Q: What chemical problem does this site on the lysozyme inhibitor LprI family protein from Burkholderiales pose for a binder?

A: It mixes greasy side chains with lysines, small polar groups and loop backbone. A binder has to cover the nonpolar surface while leaving each polar group either a partner or access to water.

Q: Here is the target sequence: MRCTLLALATVSIVTLSHAKVDCKKAMTTLDINACAQADFEVVEKKLNDTYRRVMKSLSKPDEGLAYAEIKKGLIEAQRAWVVFRQKDCDAYYTLHASGTIRTVMYIGCMQNHAEQRIKALEEYAL

And here is the starting design, a 64-residue minibinder: NKSKLEKRIERVLAMAEKKGLPIMIPFTEMLLKIVQNFRKDGESPSPEFEKQHMENLEWLKERM

Co-folded model of the target and the binder:
């Protein structure tokens, strides 16, 4: 009897954790922001995967000093780009801070920079 | 079958693409997909949703 009551409480906790935003028909500002964040995280993952793939292609043994110099430069460029994106989108957010869609527009800024960076990185591999 | 809202979203998206304003594209595309999903199911979003996003589209247009 005591073990049965504990199992029912556990099932109730799991049920509460199943609430999900429906991004096909998101209607509230909170849900739209959450869906925009999820889309951005997919693109950010693709950016990180692209960067790792390019860095791996530049780490092959016996490719010489040119690959080492390209790799070093790209590490420095990526670090600078991360800082640039953050500052650019912060400035954009400040410029438009009075709008009801300012958060989703900020997320869009971060995503567009990531999409452009993916394309630039792909020129070093493929 | 397209609502006023859907047609306005399409117009704003096309303007953002033509003017090279990519920051406006992710939200506008998401909004278009949401409205299209309602229409594909034979439904409409709420009148409050329509009013709010007509205002948001005007806000975007003013910044073009």
């Amino acid at each position: 009897m005591r073990c049965t009551l504990l199992a029912l409480a556990t099932v109730s906790i799991v049920t509460l954790s199943h609430a999900k935003v429906d991004c096909k028909k998101a209607m509230t500002t909170l849900d739209i922001n959450a869906c925009a964040q999820a889309d951005f995280e997919v693109v950010e993952k693709k950016l990180n995967d692209t960067y790792r793939r390019v860095m791996k292609s530049l780490s092959k043994p016996d490719e010489g000093l040119a690959y080492a110099e390209i790799k070093k430069g790209l590490i420095e460029a990526q670090r600078a780009w991360v800082v640039f994106r953050q500052k650019d989108c912060d400035a954009y957010y400040t410029l438009h801070a009075s709008g009801t869609i300012r958060t989703v527009m900020y997320i869009g800024c971060m995503q567009n920079h990531a999409e452009q960076r993916i394309k630039a990185l792909e020129e070093y591999a493929l | 079958n397209k609502s006023k809202l859907e047609k306005r979203i399409e117009r704003v998206l096309a303007m953002a693409e033509k003017k090279g304003l990519p920051i406006m594209i992710p939200f506008t595309e998401m909004l278009l997909k949401i409205v299209q999903n309602f229409r594909k199911d034979g439904e409409s979003p709420s009148p409050e949703f329509e009013k709010q996003h007509m205002e948001n589209l005007e806000w975007l247009k003013e910044r073009m």

How do they fit together?

A: All the structures and shifts in binding discussed here come from computation, not measurement. On binder helix 2, P22, I23, M24, P26 and F27 meet a largely helical target patch that includes Y92, V104, M105, G108 and N112. Further along, binder I34, N37, F38 and D41 face the target loop from K24 to M27. Binder helix 3 runs from target M27 toward I101 and H96. Each variant is built on the best design so far, the incumbent, and compared with it.

Q: What does N37->W do on helix 2?

A: The modelled interaction gets much weaker. Binder N37 lies against target K24 and hydrogen bonds to its backbone. The variant cannot be placed reliably, so its contacts are unknown, but a bulky indole probably cannot reproduce the small amide's bond.

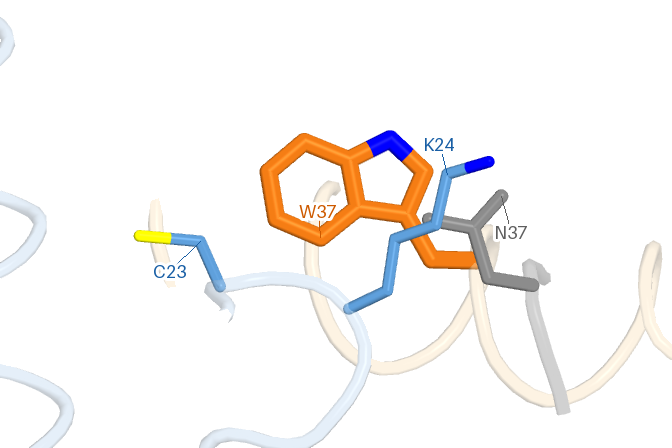
Binder N37->W beside target C23 and K24, with the old side chain gray, the new one orange and target residues blue. These views use one predicted model apiece and draw its polar contacts as dashes; the discussion ignores those that don't recur across predictions.

Q: And F38->Q, next door?

A: This also greatly weakens the modelled interaction. Binder F38 rests on target K25 and M27, whereas the glutamine variant has no dependable pose. A polar amide is presumably a poor cover for methionine and the hydrocarbon stem of lysine.

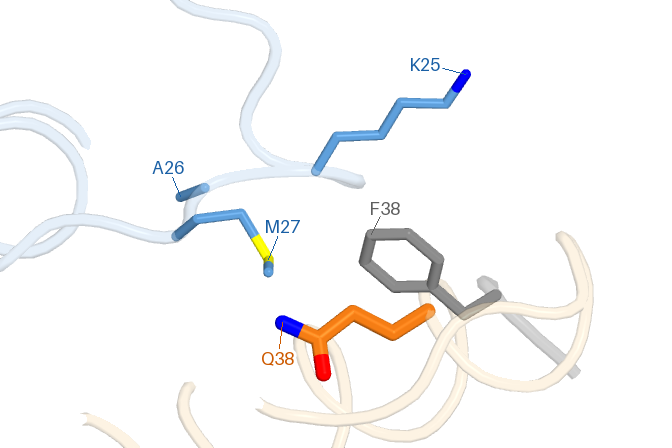
Binder F38->Q with target K25, A26 and M27.

Q: How does N37->D fare?

A: The modelled interaction is far weaker, and the binder's placement is uncertain. Aspartate is about the size of asparagine but lacks its side-chain hydrogen bond donor. If binder N37 donates to the backbone carbonyl of target K24, aspartate would put a negative oxygen against that carbonyl.

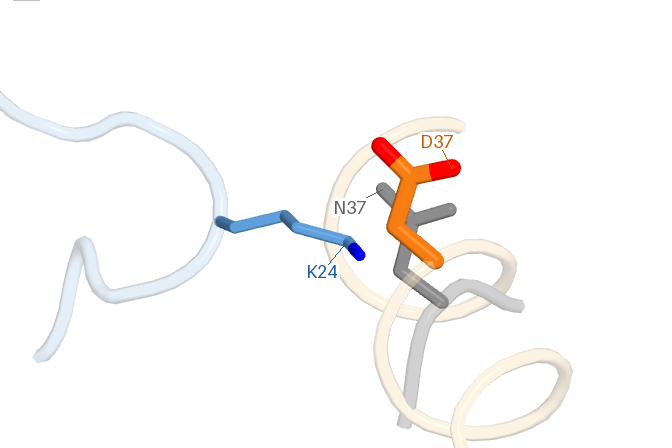
Binder N37->D with target K24.

Q: What about F38->M?

A: It leaves the modelled interaction much weaker, with no trustworthy pose to show whether target K25 and M27 stay covered. Methionine is nonpolar, so greasiness alone seems insufficient. Together with the glutamine result, this suggests that the loop favors the broad, rigid ring of binder F38.

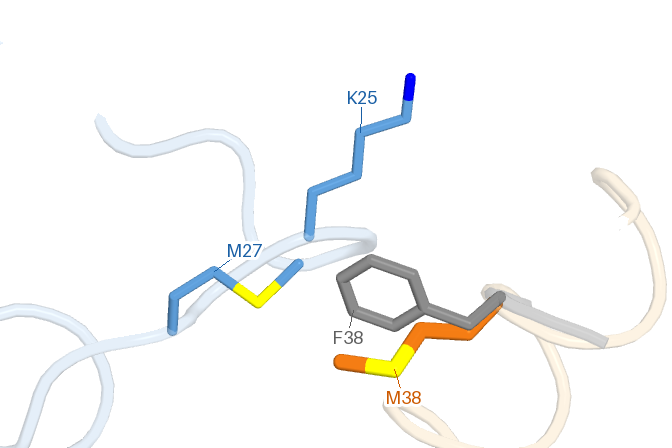
Binder F38->M with target K25 and M27.

Q: What happens with D41->V, near the end of helix 2?

A: The modelled interaction weakens. Binder D41 forms a salt bridge with target K25, which valine cannot make. Losing that charge pair is the likely cause, although the variant's geometry is too uncertain to confirm it.

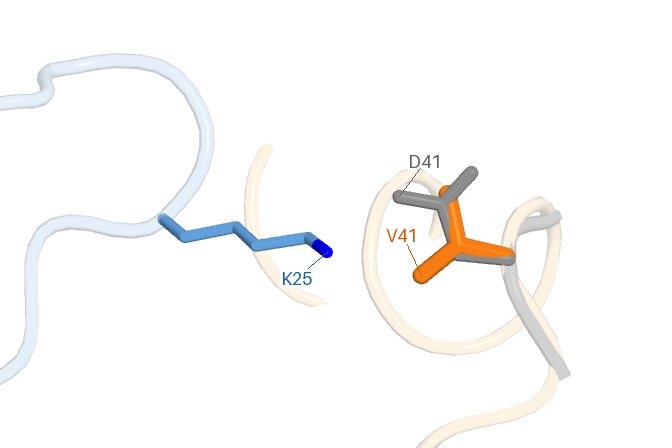
Binder D41->V laid onto the earlier design's pose, with target K25.

Q: And M30->Y, in the middle of that helix?

A: The result is a weaker modelled interaction. Binder M30 sits against target C35 and A36, and no reliable arrangement emerges for tyrosine. A flexible chain may settle against these small residues more easily than a stiff ring with a hydroxyl.

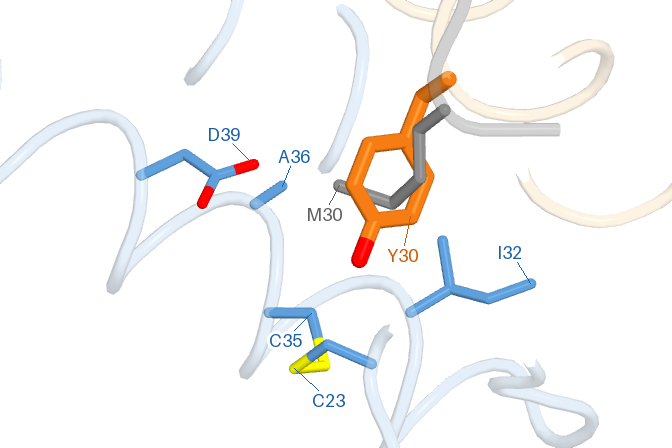
Binder M30->Y with target C23, I32, C35, A36 and D39.

Q: What does N37->Y give?

A: A far weaker modelled interaction, so the starting design is still the incumbent. No convincing pose replaces the one in which binder N37 bonds to the backbone of target K24. Since tryptophan, aspartate and tyrosine all do badly, the position appears to need both compact size and the amide's bonding pattern.

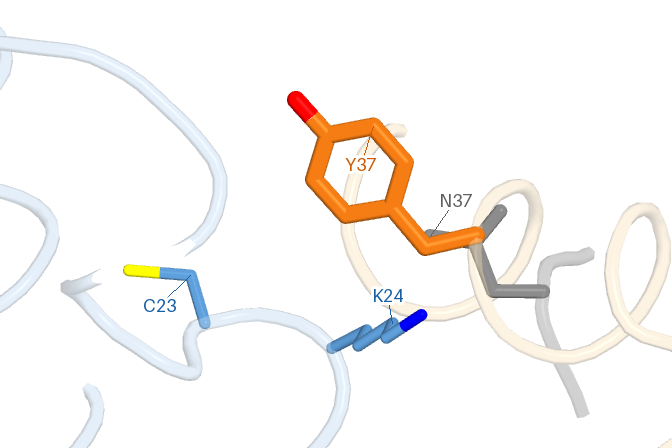
Binder N37->Y with target C23 and K24.

Q: On helix 3, what does F49->D do?

A: The modelled interaction gets much stronger, and this variant becomes the incumbent. Aspartate lies against target M27, as phenylalanine does, and the new contacts arise elsewhere. Binder H53 hydrogen bonds to the backbone of target M27, binder P45 meets that same methionine, and binder I34 reaches target K24. Removing the ring plausibly lets the neighboring residues close around the loop. Whether the negative charge also helps is not separated from the change in size.

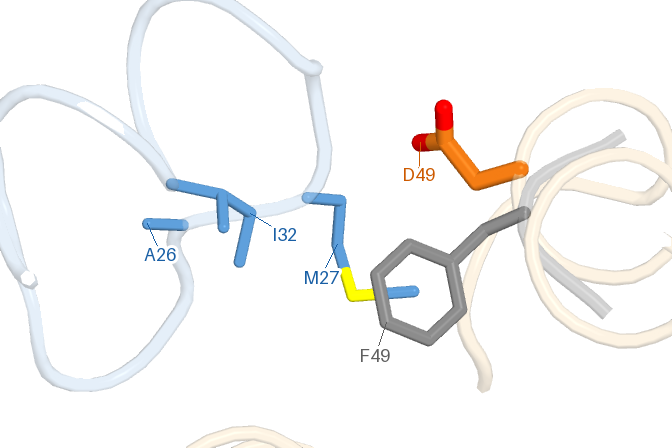
Binder F49->D with target A26, M27 and I32.

Q: With D49 carried forward, how does L31->F on helix 2 turn out?

A: The modelled interaction weakens sharply. Binder L31 only grazes target M27 and I32. Phenylalanine makes fuller contact with M27, while binder I23 gains target G108 and binder N56 bonds to target T100. However, binder F27 loses target I32 and I101, and binder M30 loses target C35. The ring seems to act as a wedge, gaining its own contact at the expense of the central nonpolar packing.

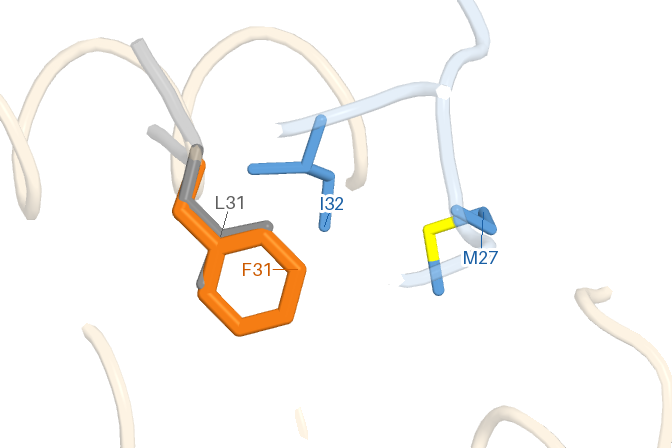
Binder L31->F with target M27 and I32.

Q: What about Q52->H on helix 3?

A: It makes the modelled interaction weaker. In the incumbent, binder Q52 only brushes target T100. Histidine rests against T100 and hydrogen bonds to target T29, while binder W59 loses target M105. The local contacts look better, so they do not readily explain the decline.

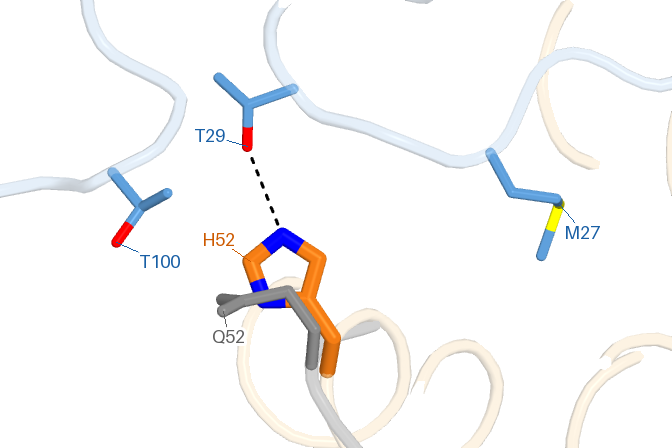
Binder Q52->H with target M27, T29 and T100.

Q: And L5->R, over on helix 1?

A: The modelled interaction becomes far weaker, with no well-defined complex. Binder L5 has only marginal contact with target M27, so direct contact explains little. The leucine may help hold the binder's helices together, a job that a charged arginine would do poorly.

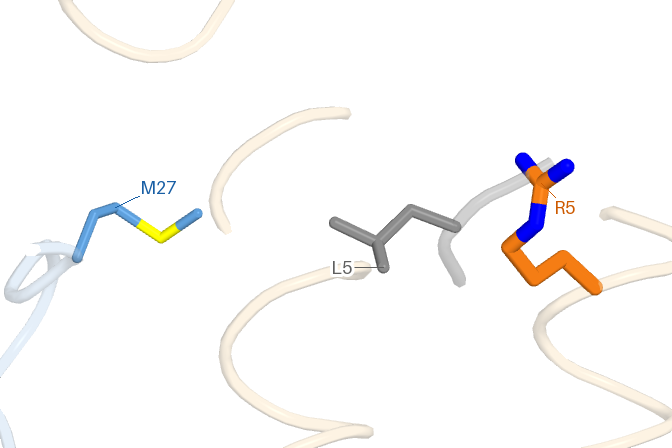
Binder L5->R laid onto the earlier design's pose, with target M27.

Q: What comes of P26->N, early in helix 2?

A: This strengthens the modelled interaction, and N26 joins D49 in the incumbent. Old and new residues alike just skim target G108 and Q111. Binder I23 gains target G108, but binder F27, M30 and W59 lose target I32, A36 and M105, respectively. These contacts offer no clear explanation. Replacing proline restores a backbone NH and may let the helix sit more comfortably.

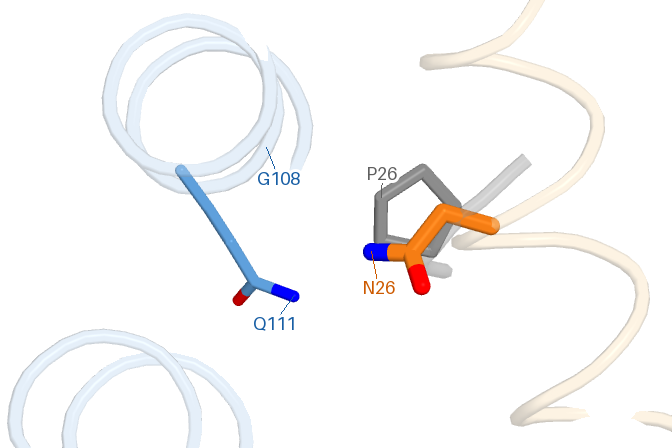
Binder P26->N with target G108 and Q111.

Q: How does D49->Y compare?

A: The modelled interaction is much weaker. Binder D49 sits against target M27, and the tyrosine variant has no reliable placement. Aspartate outperforms both aromatic residues seen here, which supports the inference that a large ring crowds this loop.

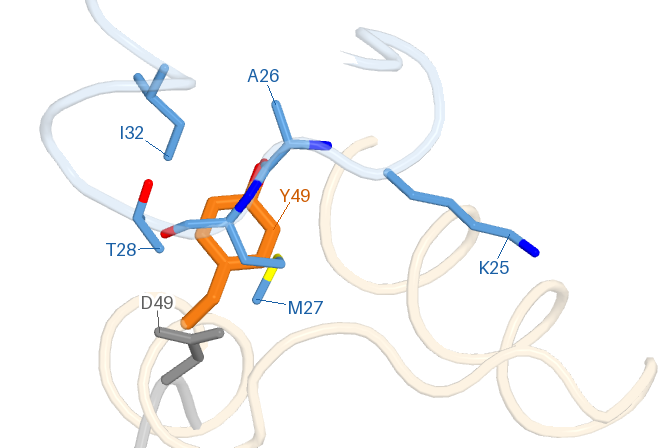
Binder D49->Y laid onto the earlier design's pose, with target K25, A26, M27, T28 and I32.

Q: What does W59->M do, late in helix 3?

A: The modelled interaction is essentially unchanged, so the incumbent keeps tryptophan. Binder W59 covers target H96, S98, G99 and I101 and hydrogen bonds to S98. Methionine retains only the packing against S98 and G99, but binder V35 now meets target M27 and binder N56 bonds to target T100. Those gains may offset the loss of the indole.

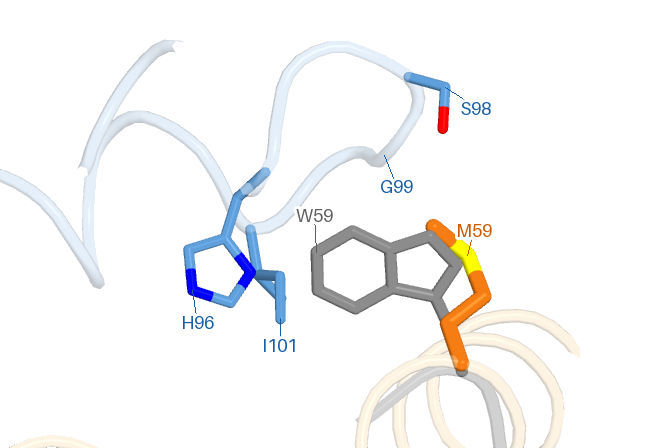
Binder W59->M with target H96, S98, G99 and I101.

Q: And N56->F, a turn earlier?

A: It greatly weakens the modelled interaction. Binder N56 lies against target I101, and the variant's contacts cannot be assigned with confidence. Although isoleucine is a natural partner for a nonpolar group, there may be too little room for a phenyl ring.

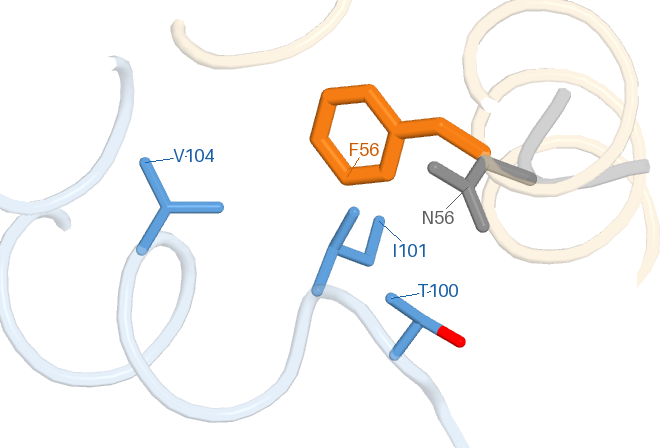
Binder N56->F laid onto the earlier design's pose, with target T100, I101 and V104.

Q: What happens with W59->H?

A: The modelled interaction gets stronger, and H59 is carried forward with N26 and D49. Histidine gives up tryptophan's contacts with target S98 and G99, stays against target H96 and I101, and adds a hydrogen bond to H96. Binder R63 now rests on target L95 and bonds to its backbone, though binder I23 loses target M105. Since methionine makes no real difference, the benefit probably comes from a compact ring that can hydrogen bond, beyond simply shedding bulk.

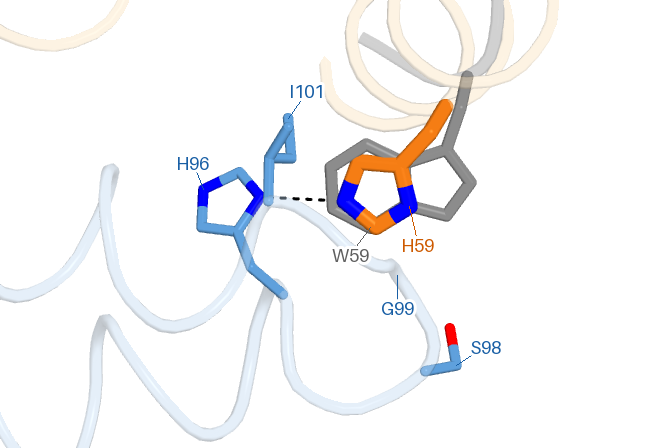
Binder W59->H with target H96, S98, G99 and I101.

Q: Back on helix 2, what about I34->F?

A: A weaker modelled interaction follows. Binder I34 lies along target K24, K25, A26 and M27, and phenylalanine extends this to target C23 and I32. Meanwhile, binder N37 shifts its packing from target K24 to K25, binder M30 loses target I32, and binder D41 no longer packs against K25. The larger residue appears to displace well-placed neighbors.

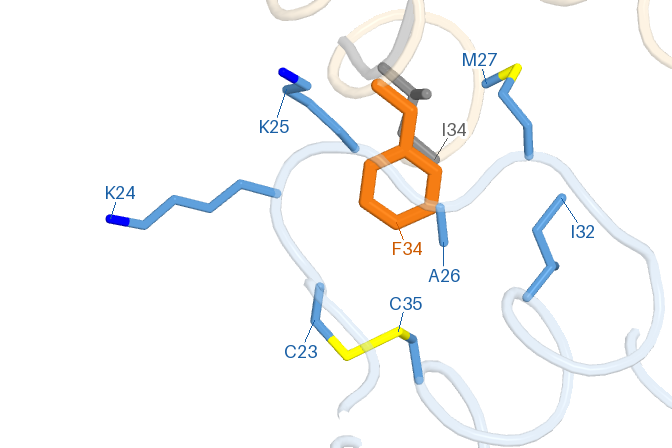
Binder I34->F with target C23, K24, K25, A26, M27, I32 and C35.

Q: And R63->M on helix 3?

A: The modelled interaction gets weaker. Binder R63 touches target L95 and hydrogen bonds to its backbone and to target S98. Methionine lies against target L95 and H96 without those bonds, while binder H59 and L60 lose their packing against target H96 and M105, respectively. Arginine's polar tip likely anchors this end of the helix.

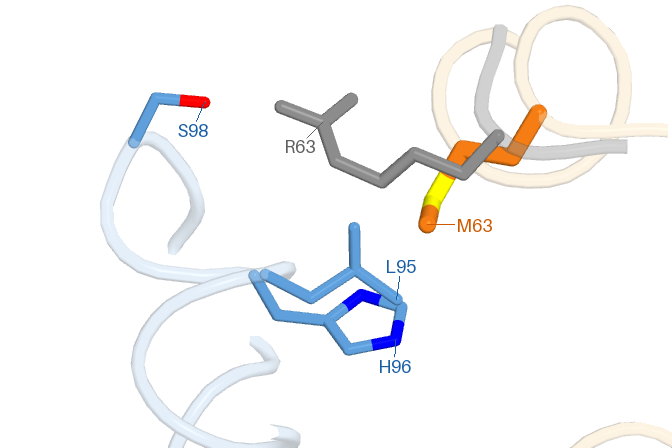
Binder R63->M with target L95, H96 and S98.

Q: Which design comes out best overall?

A: The one carrying P26->N/F49->D/W59->H. Its modelled interaction is much stronger than that of the starting design, and its interface is predicted with confidence.

Its sequence is: NKSKLEKRIERVLAMAEKKGLPIMINFTEMLLKIVQNFRKDGESPSPEDEKQHMENLEHLKERM

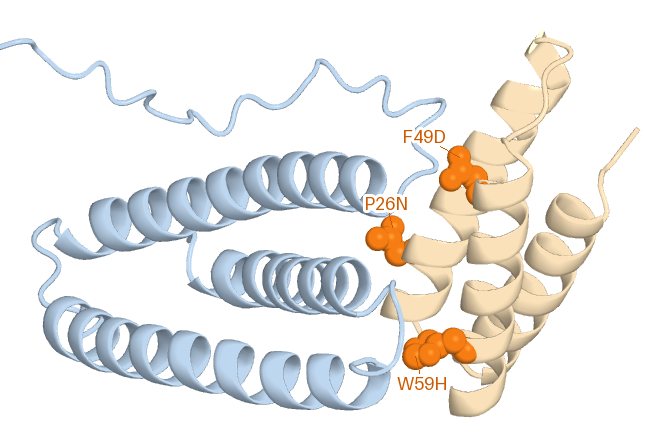
The whole final complex, with the target pale blue, the binder pale orange and the side chains of P26->N/F49->D/W59->H as orange spheres.

Q: What does this target want from a binder?

A: The predictions favor a nonpolar center, with binder I23 against target Y92 and C109, binder F27 and L60 over target I101 and M105, and a flexible binder M30 against target I32. Along the target loop from K24 to M27, they favor a branched aliphatic residue at binder position 34, an amide at 37 for the backbone hydrogen bond, an aromatic ring at 38, and acids at 41 and 43 to pair with target K25. A small aspartate at binder position 49 seems to let binder P45 and H53 engage target M27.

Toward the target stretch from L95 to I101, they favor hydrogen bonding side chains on the binder: glutamine at 52, asparagine at 56, histidine at 59 and arginine at 63. Asparagine is also preferred to proline at binder position 26.

They argue against large aromatic rings at binder positions 30, 31, 34, 37, 49 and 56, against arginine at 5 or aspartate at 37, and against trading the charged groups at 41 and 63 for nonpolar ones. At this site, a side chain that leaves its neighbors well placed tends to be predicted to do better than one that simply touches more of the target.